Scientist: A glutamine on one of the target's helices lies within reach of two nanobody loops. The target is the phenylalanyl-tRNA synthetase alpha chain from Amycolatopsis, possibly just one domain, and both chains are numbered sequentially.

Target: MSALPPVRRDLSIAVAAEDRAEDLGDRVRTALGEDADLVESVEIRHETPCAQLPQQALARLGAERHQKNLLVRLVLRPLDRTLSDAEANVLRDRAYAALHQGTEHQWSGSQPPQRKRGEAPGSRDSGFR

Starting nanobody: QVQLVESGGGLVQPGGSLRLSCAASRSLSSLFYMGWYRQAPGKERESVASHDSDGTTKYADSVKGRFTISRDNAKNTVYLQMNSLKPEDTAVYYCTTVPKPIFAESWGQGTQVTVSS

This is the structural model for those sequences.
Amino acid sequence: MSALPPVRRDLSIAVAAEDRAEDLGDRVRTALGEDADLVESVEIRHETPCAQLPQQALARLGAERHQKNLLVRLVLRPLDRTLSDAEANVLRDRAYAALHQGTEHQWSGSQPPQRKRGEAPGSRDSGFR
Amino acid sequence: QVQLVESGGGLVQPGGSLRLSCAASRSLSSLFYMGWYRQAPGKERESVASHDSDGTTKYADSVKGRFTISRDNAKNTVYLQMNSLKPEDTAVYYCTTVPKPIFAESWGQGTQVTVSS
């Protein structure tokens, strides 16, 4: 039970065609470790076979035609303090790294990193939202 | 989902010009990709021109040098300037987009271009 507002982040990922929502939730919670309790839900908002995406989108994802693209909503709900956008973005990026099976990461490379105070070295903030 | 509205189609003589417009329901900066496809009667749909969020444009070989894709961010509109039109350019032209973050491609309802002989 938390009176604190949730924070939502949408992720565009490539996964195996057979992957299901419960598999994704398990992967996120495993990847977030001690922070897994912040995860209220991992929801599939949209599912598209990668073969139906234009080549430029496949290249951006680093995805193959046999995979599928998911638009996933990560819902984070803290218990003891509000979660800043910067903190939510770090959690989003860790979830993305655990879920995305494509060879290209949308949030890397082109912007100066937004470093978050904490234990995670070298985390990068991306333009992906 | 992104709504797209094409306009600017019509009947034109060979050698003439038309400019197609595609108005998007979202800011162009929130879109990863916008493109133009066409489909002539009895033929498969084919890519004509595209641009992505980094400004890269691509054209089908059959239209290079005659067609130009451009955009007006203030109007959330992408244009296809079509010059030196040929009867072979007769088709329904569709605007398409892929948003950020990437998910399904959205399509407009199309606009007819007819180049009369």

Colleague: That is Q56, on a helical face beside strands carrying the target's S12, H46 and L71. All structures and effects here are computed, without experimental confirmation. Each design mutates the parent, the best nanobody so far.

Scientist: K58 in CDR2 grazes target Q56, and E105 in CDR3 rests on target P54. Is the K58Q, E105Q design a poorer binder than the start?

Colleague: No, it is predicted to be better, and becomes the parent. Q58 hydrogen-bonds to Q56, while Q105 stays on P54. The new bond or the loss of charge beside proline could explain it.

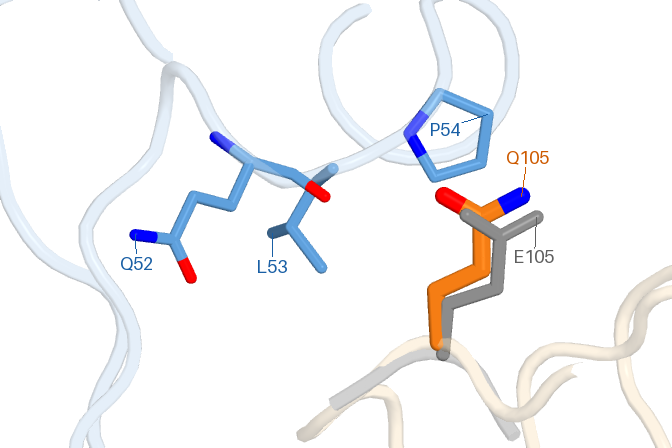
E105Q near target Q52, L53 and P54, with the old side chain gray, the new one orange and target residues blue. Here and below, any dashes link polar atoms that lie close in one sampled model; the text follows the consensus of the predictions, so the two can differ.

Scientist: F32 in CDR1 lies against target Q56, A57 and R60. F103 contacts target H46 and L71, its backbone bonding to H46 and T48. Does F32Y with F103W compromise recognition?

Colleague: Yes, severely in the prediction, which finds no reliable arrangement. Both rings grow, so either may crowd its site.

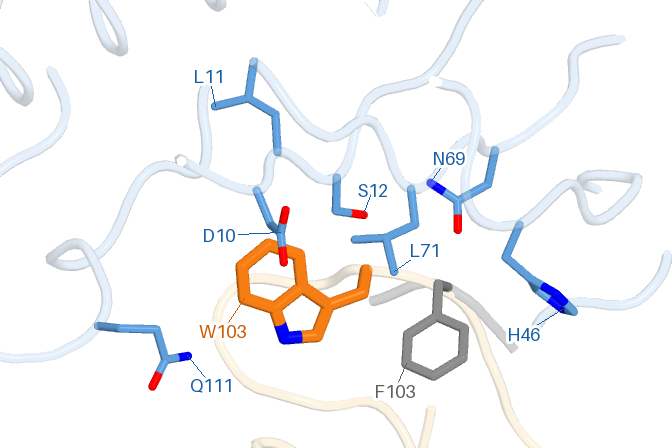
F103W with target S12, H46, N69 and L71.

Scientist: Is Q58D with Q105I deleterious, given the bond from Q58 to target Q56 and the contact of Q105 with target P54?

Colleague: No, it is predicted to be advantageous, and both carry forward. D58 only brushes Q56, so that bond appears dispensable. I105 plausibly gives the proline ring a better nonpolar partner, though its effect isn't isolated. The nanobody's P101 also trades target L71 for S12.

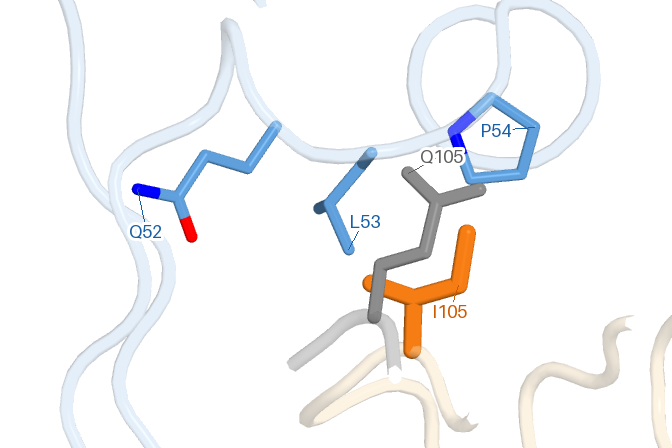
Q105I beside target Q52, L53 and P54.

Scientist: I102 nestles against target A57, R60 and L61, with backbone bonds to S12 and N69. F103 still covers H46 and L71. What does I102H with F103L do to binding?

Colleague: It weakens predicted binding sharply, leaving the placement uncertain. A polar imidazole may suit the greasy patch around L61 poorly, although the leucine could also contribute.

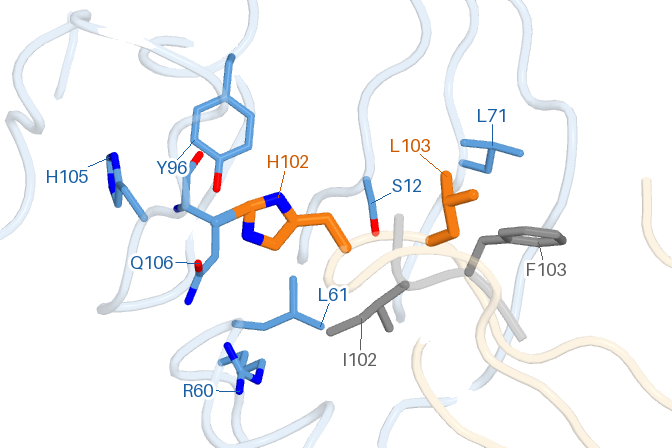
I102H and F103L with target S12, R60, L61 and L71.

Scientist: Tighter or looser after D58S with F103D? D58 skims target Q56, and F103 has its ring against target H46 and L71.

Colleague: Tighter, by prediction, making this the parent. S58 remains marginal. D103 hydrogen-bonds to H46 and still touches L71, while the backbone bonds at 103 disappear and P101 regains L71. A short carboxylate is a plausible partner for histidine, but the serine may share the credit.

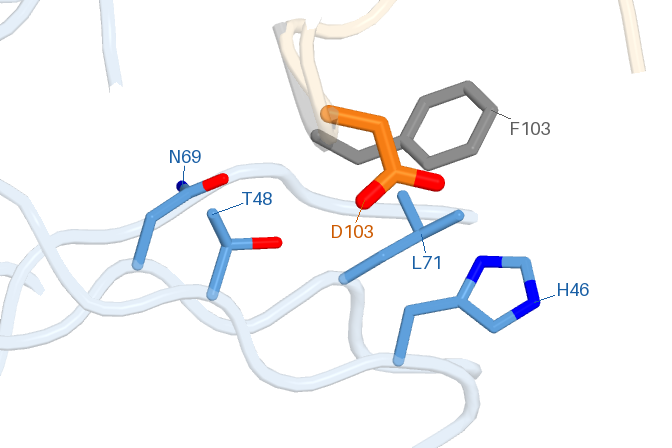
F103D among target H46, T48, N69 and L71.

Scientist: S58 hardly reaches target Q56, while I102 spans target S12 and the helical face. Is the S58T, I102G design a poorer binder than the parent?

Colleague: Yes, far poorer as modelled, with no convincing complex. Glycine removes the side chain against A57, R60 and L61 and makes the loop more flexible. That seems likelier to matter than the added methyl at 58.

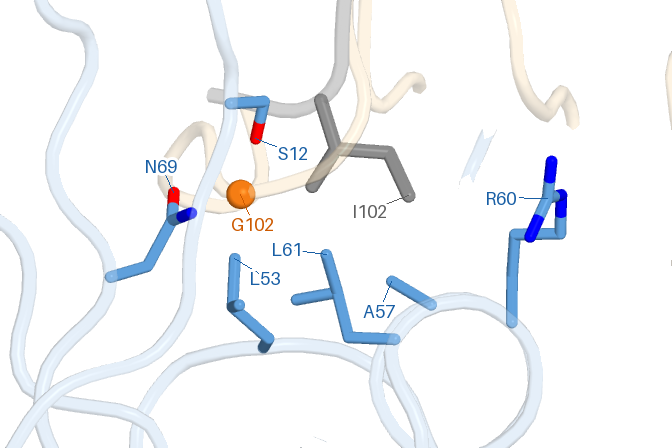
I102G overlaid on the parent's pose, near target S12, A57, R60 and L61.

Scientist: F32 leans on the target helix, and S50 in CDR2 hydrogen-bonds to target Q56. Does F32R with S50W compromise recognition?

Colleague: Yes, predicted recognition falls steeply, and no dependable pose emerges. Arginine could repel the target's R60, while tryptophan replaces a small hydroxyl with a bulky ring. Either could be responsible.

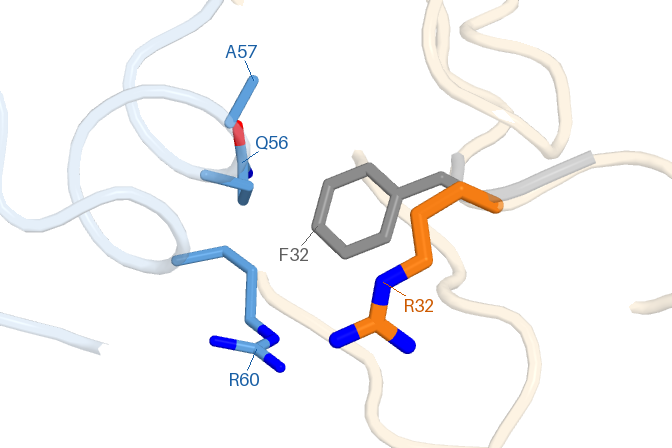
F32R overlaid on the parent's pose, beside target Q56, A57 and R60.

Scientist: P101 touches target L71, as does D103, which also bonds to target H46. Is P101E with D103E deleterious?

Colleague: Yes, strongly so in the prediction, and the nanobody has no clear position. Glutamate at 101 puts charge beside leucine and removes proline's backbone constraint. At 103, the extra carbon might misalign the carboxylate with H46.

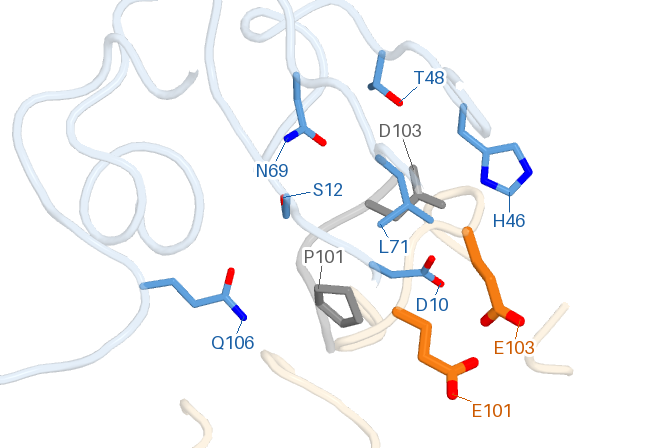
P101E and D103E overlaid on the parent's pose, with target D10, H46 and L71.

Scientist: What does P101V alone do to binding, at that same contact with target L71?

Colleague: It greatly weakens computed binding, with no trustworthy placement. Valine is nonpolar and similar in size, so hydrophobicity seems insufficient. Proline's ring probably shapes CDR3 so that its neighbours meet the target.

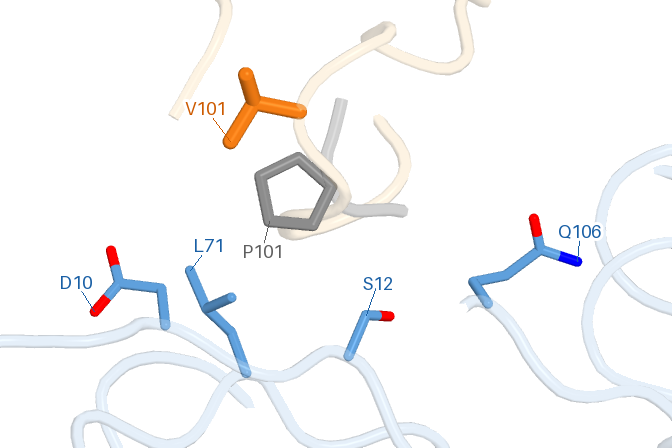
P101V near target D10, S12 and L71.

Scientist: A104 sits just at the edge of target T48 and L53. Tighter or looser after A104L?

Colleague: Much looser, the prediction says, and the pose is unresolved. The alanine may occupy a gap too narrow for leucine: a light contact needn't mean spare room.

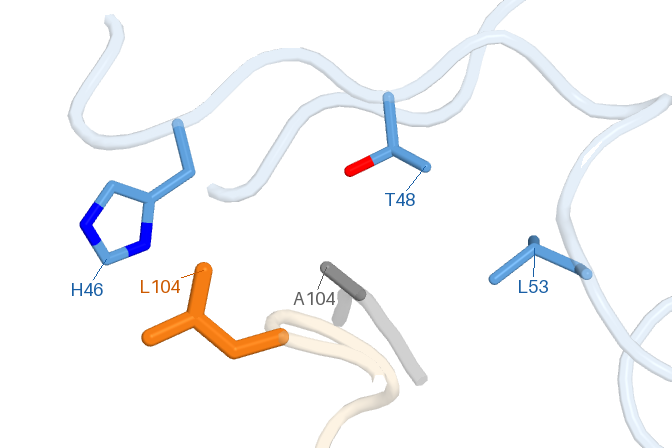
A104L overlaid on the parent's pose, beside target H46, T48 and L53.

Scientist: S58 remains on the fringe of target Q56, and D103 engages target H46 and L71. Is the S58E, D103L design a poorer binder?

Colleague: Yes, it is expected to be much poorer. E58 stays peripheral. L103 keeps L71 and makes a backbone bond to target N69, but loses H46, and P101 comes off L71. Both phenylalanine and aspartate reach H46, so that contact may matter, though E58 isn't cleared.

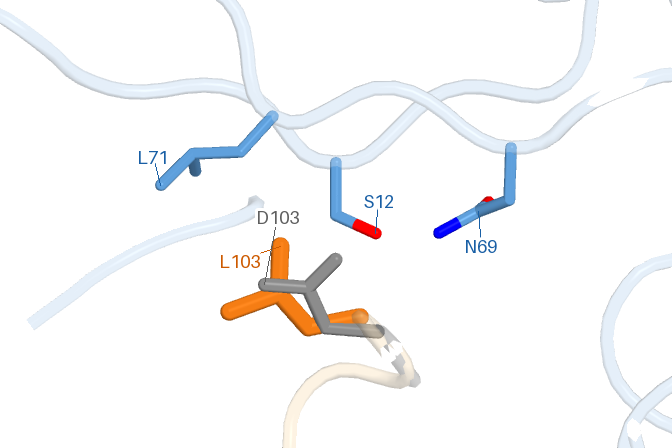
D103L with target S12, N69 and L71, the parent overlaid on the new pose.

Scientist: D52 in CDR2 makes only glancing contact with target Q56. Does D52L compromise recognition?

Colleague: No, predicted recognition improves, and this becomes the parent. L52 settles against Q56, and as the only mutation it earns the credit. Leucine probably covers the glutamine's carbon stem without the cost of stripping water from a charge.

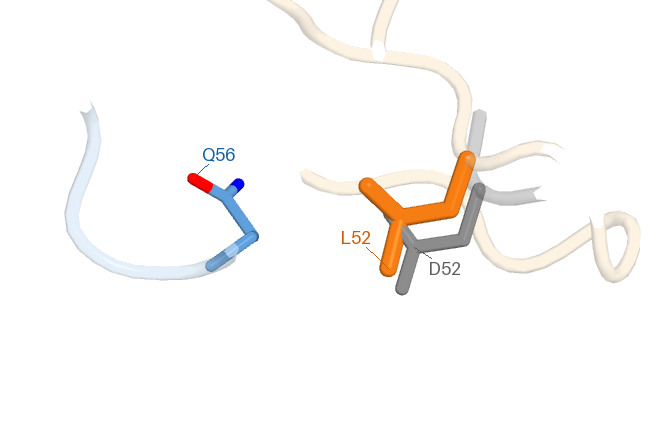
D52L beside target Q56.

Scientist: Is P101Y with D103K deleterious? P101 rests on target L71, and D103 holds its bond to target H46.

Colleague: Yes, the modelled loss is large, and no credible complex forms. Tyrosine again removes the proline constraint, while lysine brings greater length and the opposite charge to H46. Their effects can't be separated.

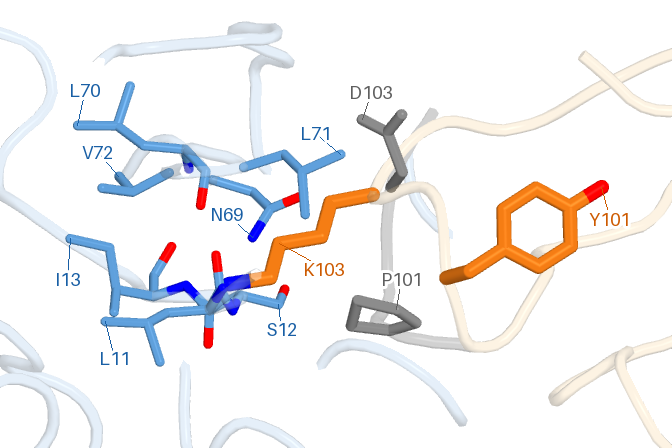
P101Y and D103K overlaid on the parent's pose, near target S12, N69 and L71.

Scientist: Y33 in CDR1 contacts target P54 and Q56, and I102 sits against target A57, R60 and L61. What does Y33F with I102W do to binding?

Colleague: It weakens predicted binding greatly, and the nanobody shifts. W102 moves to target S12, H46, L71 and W107, with a backbone bond to T48. F33 keeps only P54. F32 and S50 lose Q56 too, and P101 loses L71. New contacts with target L53, R60 and L61 don't compensate. Tryptophan may be too big for isoleucine's place, though the missing hydroxyl could also count.

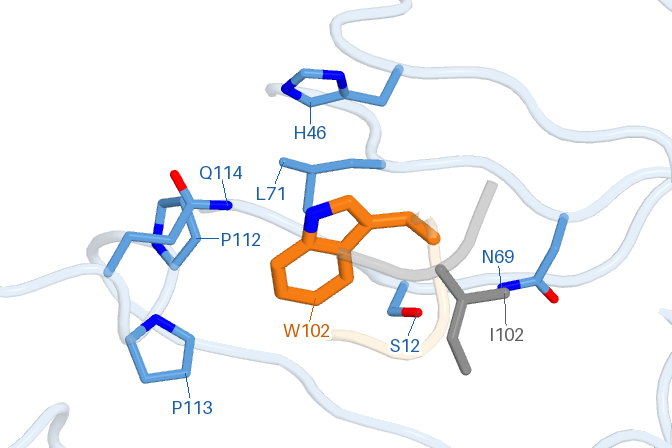
I102W with target S12, H46, N69 and L71.

Scientist: Tighter or looser after L52S with I102N? L52 covers target Q56, and I102 bridges target S12 and the patch at L61.

Colleague: Far looser in the prediction, with no settled pose. Both mutations replace a nonpolar side chain with a polar one, presumably giving up packing at two points on the helical face.

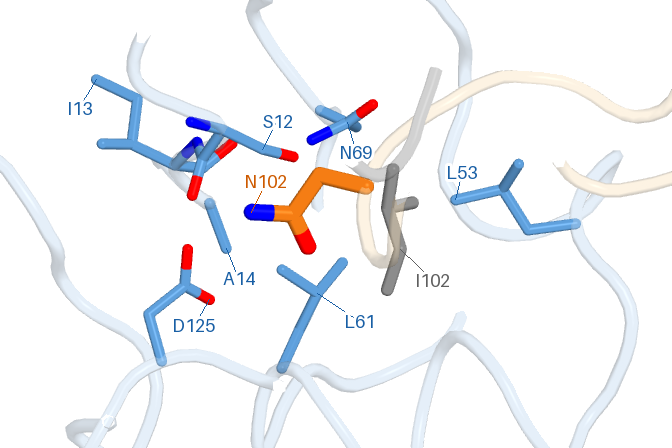
I102N overlaid on the parent's pose, near target S12, L53, L61 and N69.

Scientist: Y33 lies over target P54 and Q56, and S50 bonds to that glutamine. Is the Y33D, S50A design a poorer binder?

Colleague: Yes, it is predicted to be far poorer, and its placement is doubtful. Aspartate cannot cover proline as an aromatic ring does, and alanine has no hydroxyl for Q56. Either loss might suffice.

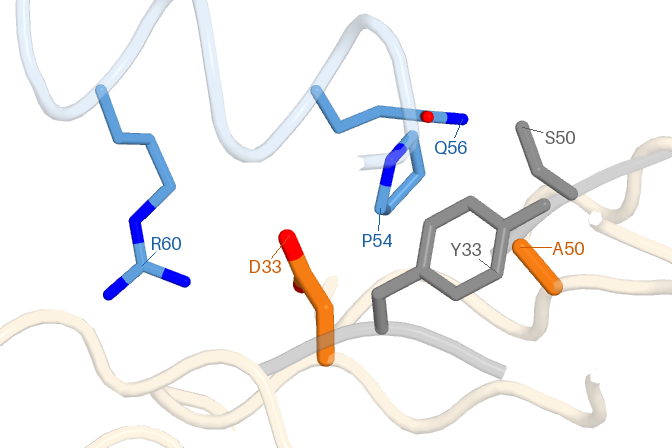
Y33D and S50A with target P54, Q56 and R60.

Scientist: Which design comes out best overall?

Colleague: The one carrying D52L, K58S, F103D and E105I. It is predicted to bind far better than the start, with a confidently modelled interface.

Final nanobody: QVQLVESGGGLVQPGGSLRLSCAASRSLSSLFYMGWYRQAPGKERESVASHLSDGTTSYADSVKGRFTISRDNAKNTVYLQMNSLKPEDTAVYYCTTVPKPIDAISWGQGTQVTVSS

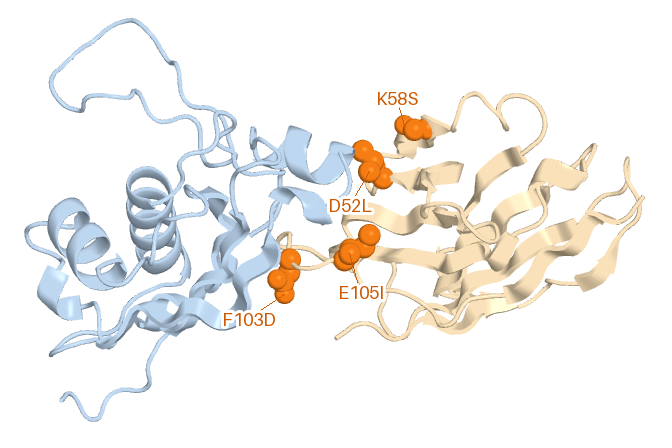
The final complex, with the target pale blue, the nanobody pale orange and side chains differing from the start as orange spheres.

Scientist: So what does this target want from a binder?

Colleague: The predictions favor nonpolar cover on the helical face. The nanobody's F32, Y33 and L52 surround target Q56, with S50 supplying a hydrogen bond, while Y33, V98 and I105 meet target P54. Position 58 is peripheral and shows no clear preference.

In CDR3, they favor proline at 101 against target L71, and isoleucine at 102, its side chain on target A57, R60 and L61 and its backbone bonded to S12. Position 103 does best with aspartate reaching target H46, and 104 with a small alanine against T48.

They argue most directly against replacing P101 or enlarging A104. Glycine, polar residues or tryptophan at 102, longer charged side chains or leucine at 103, and changes at 32, 33 or 50 also look unfavorable, though that evidence comes only from paired mutations.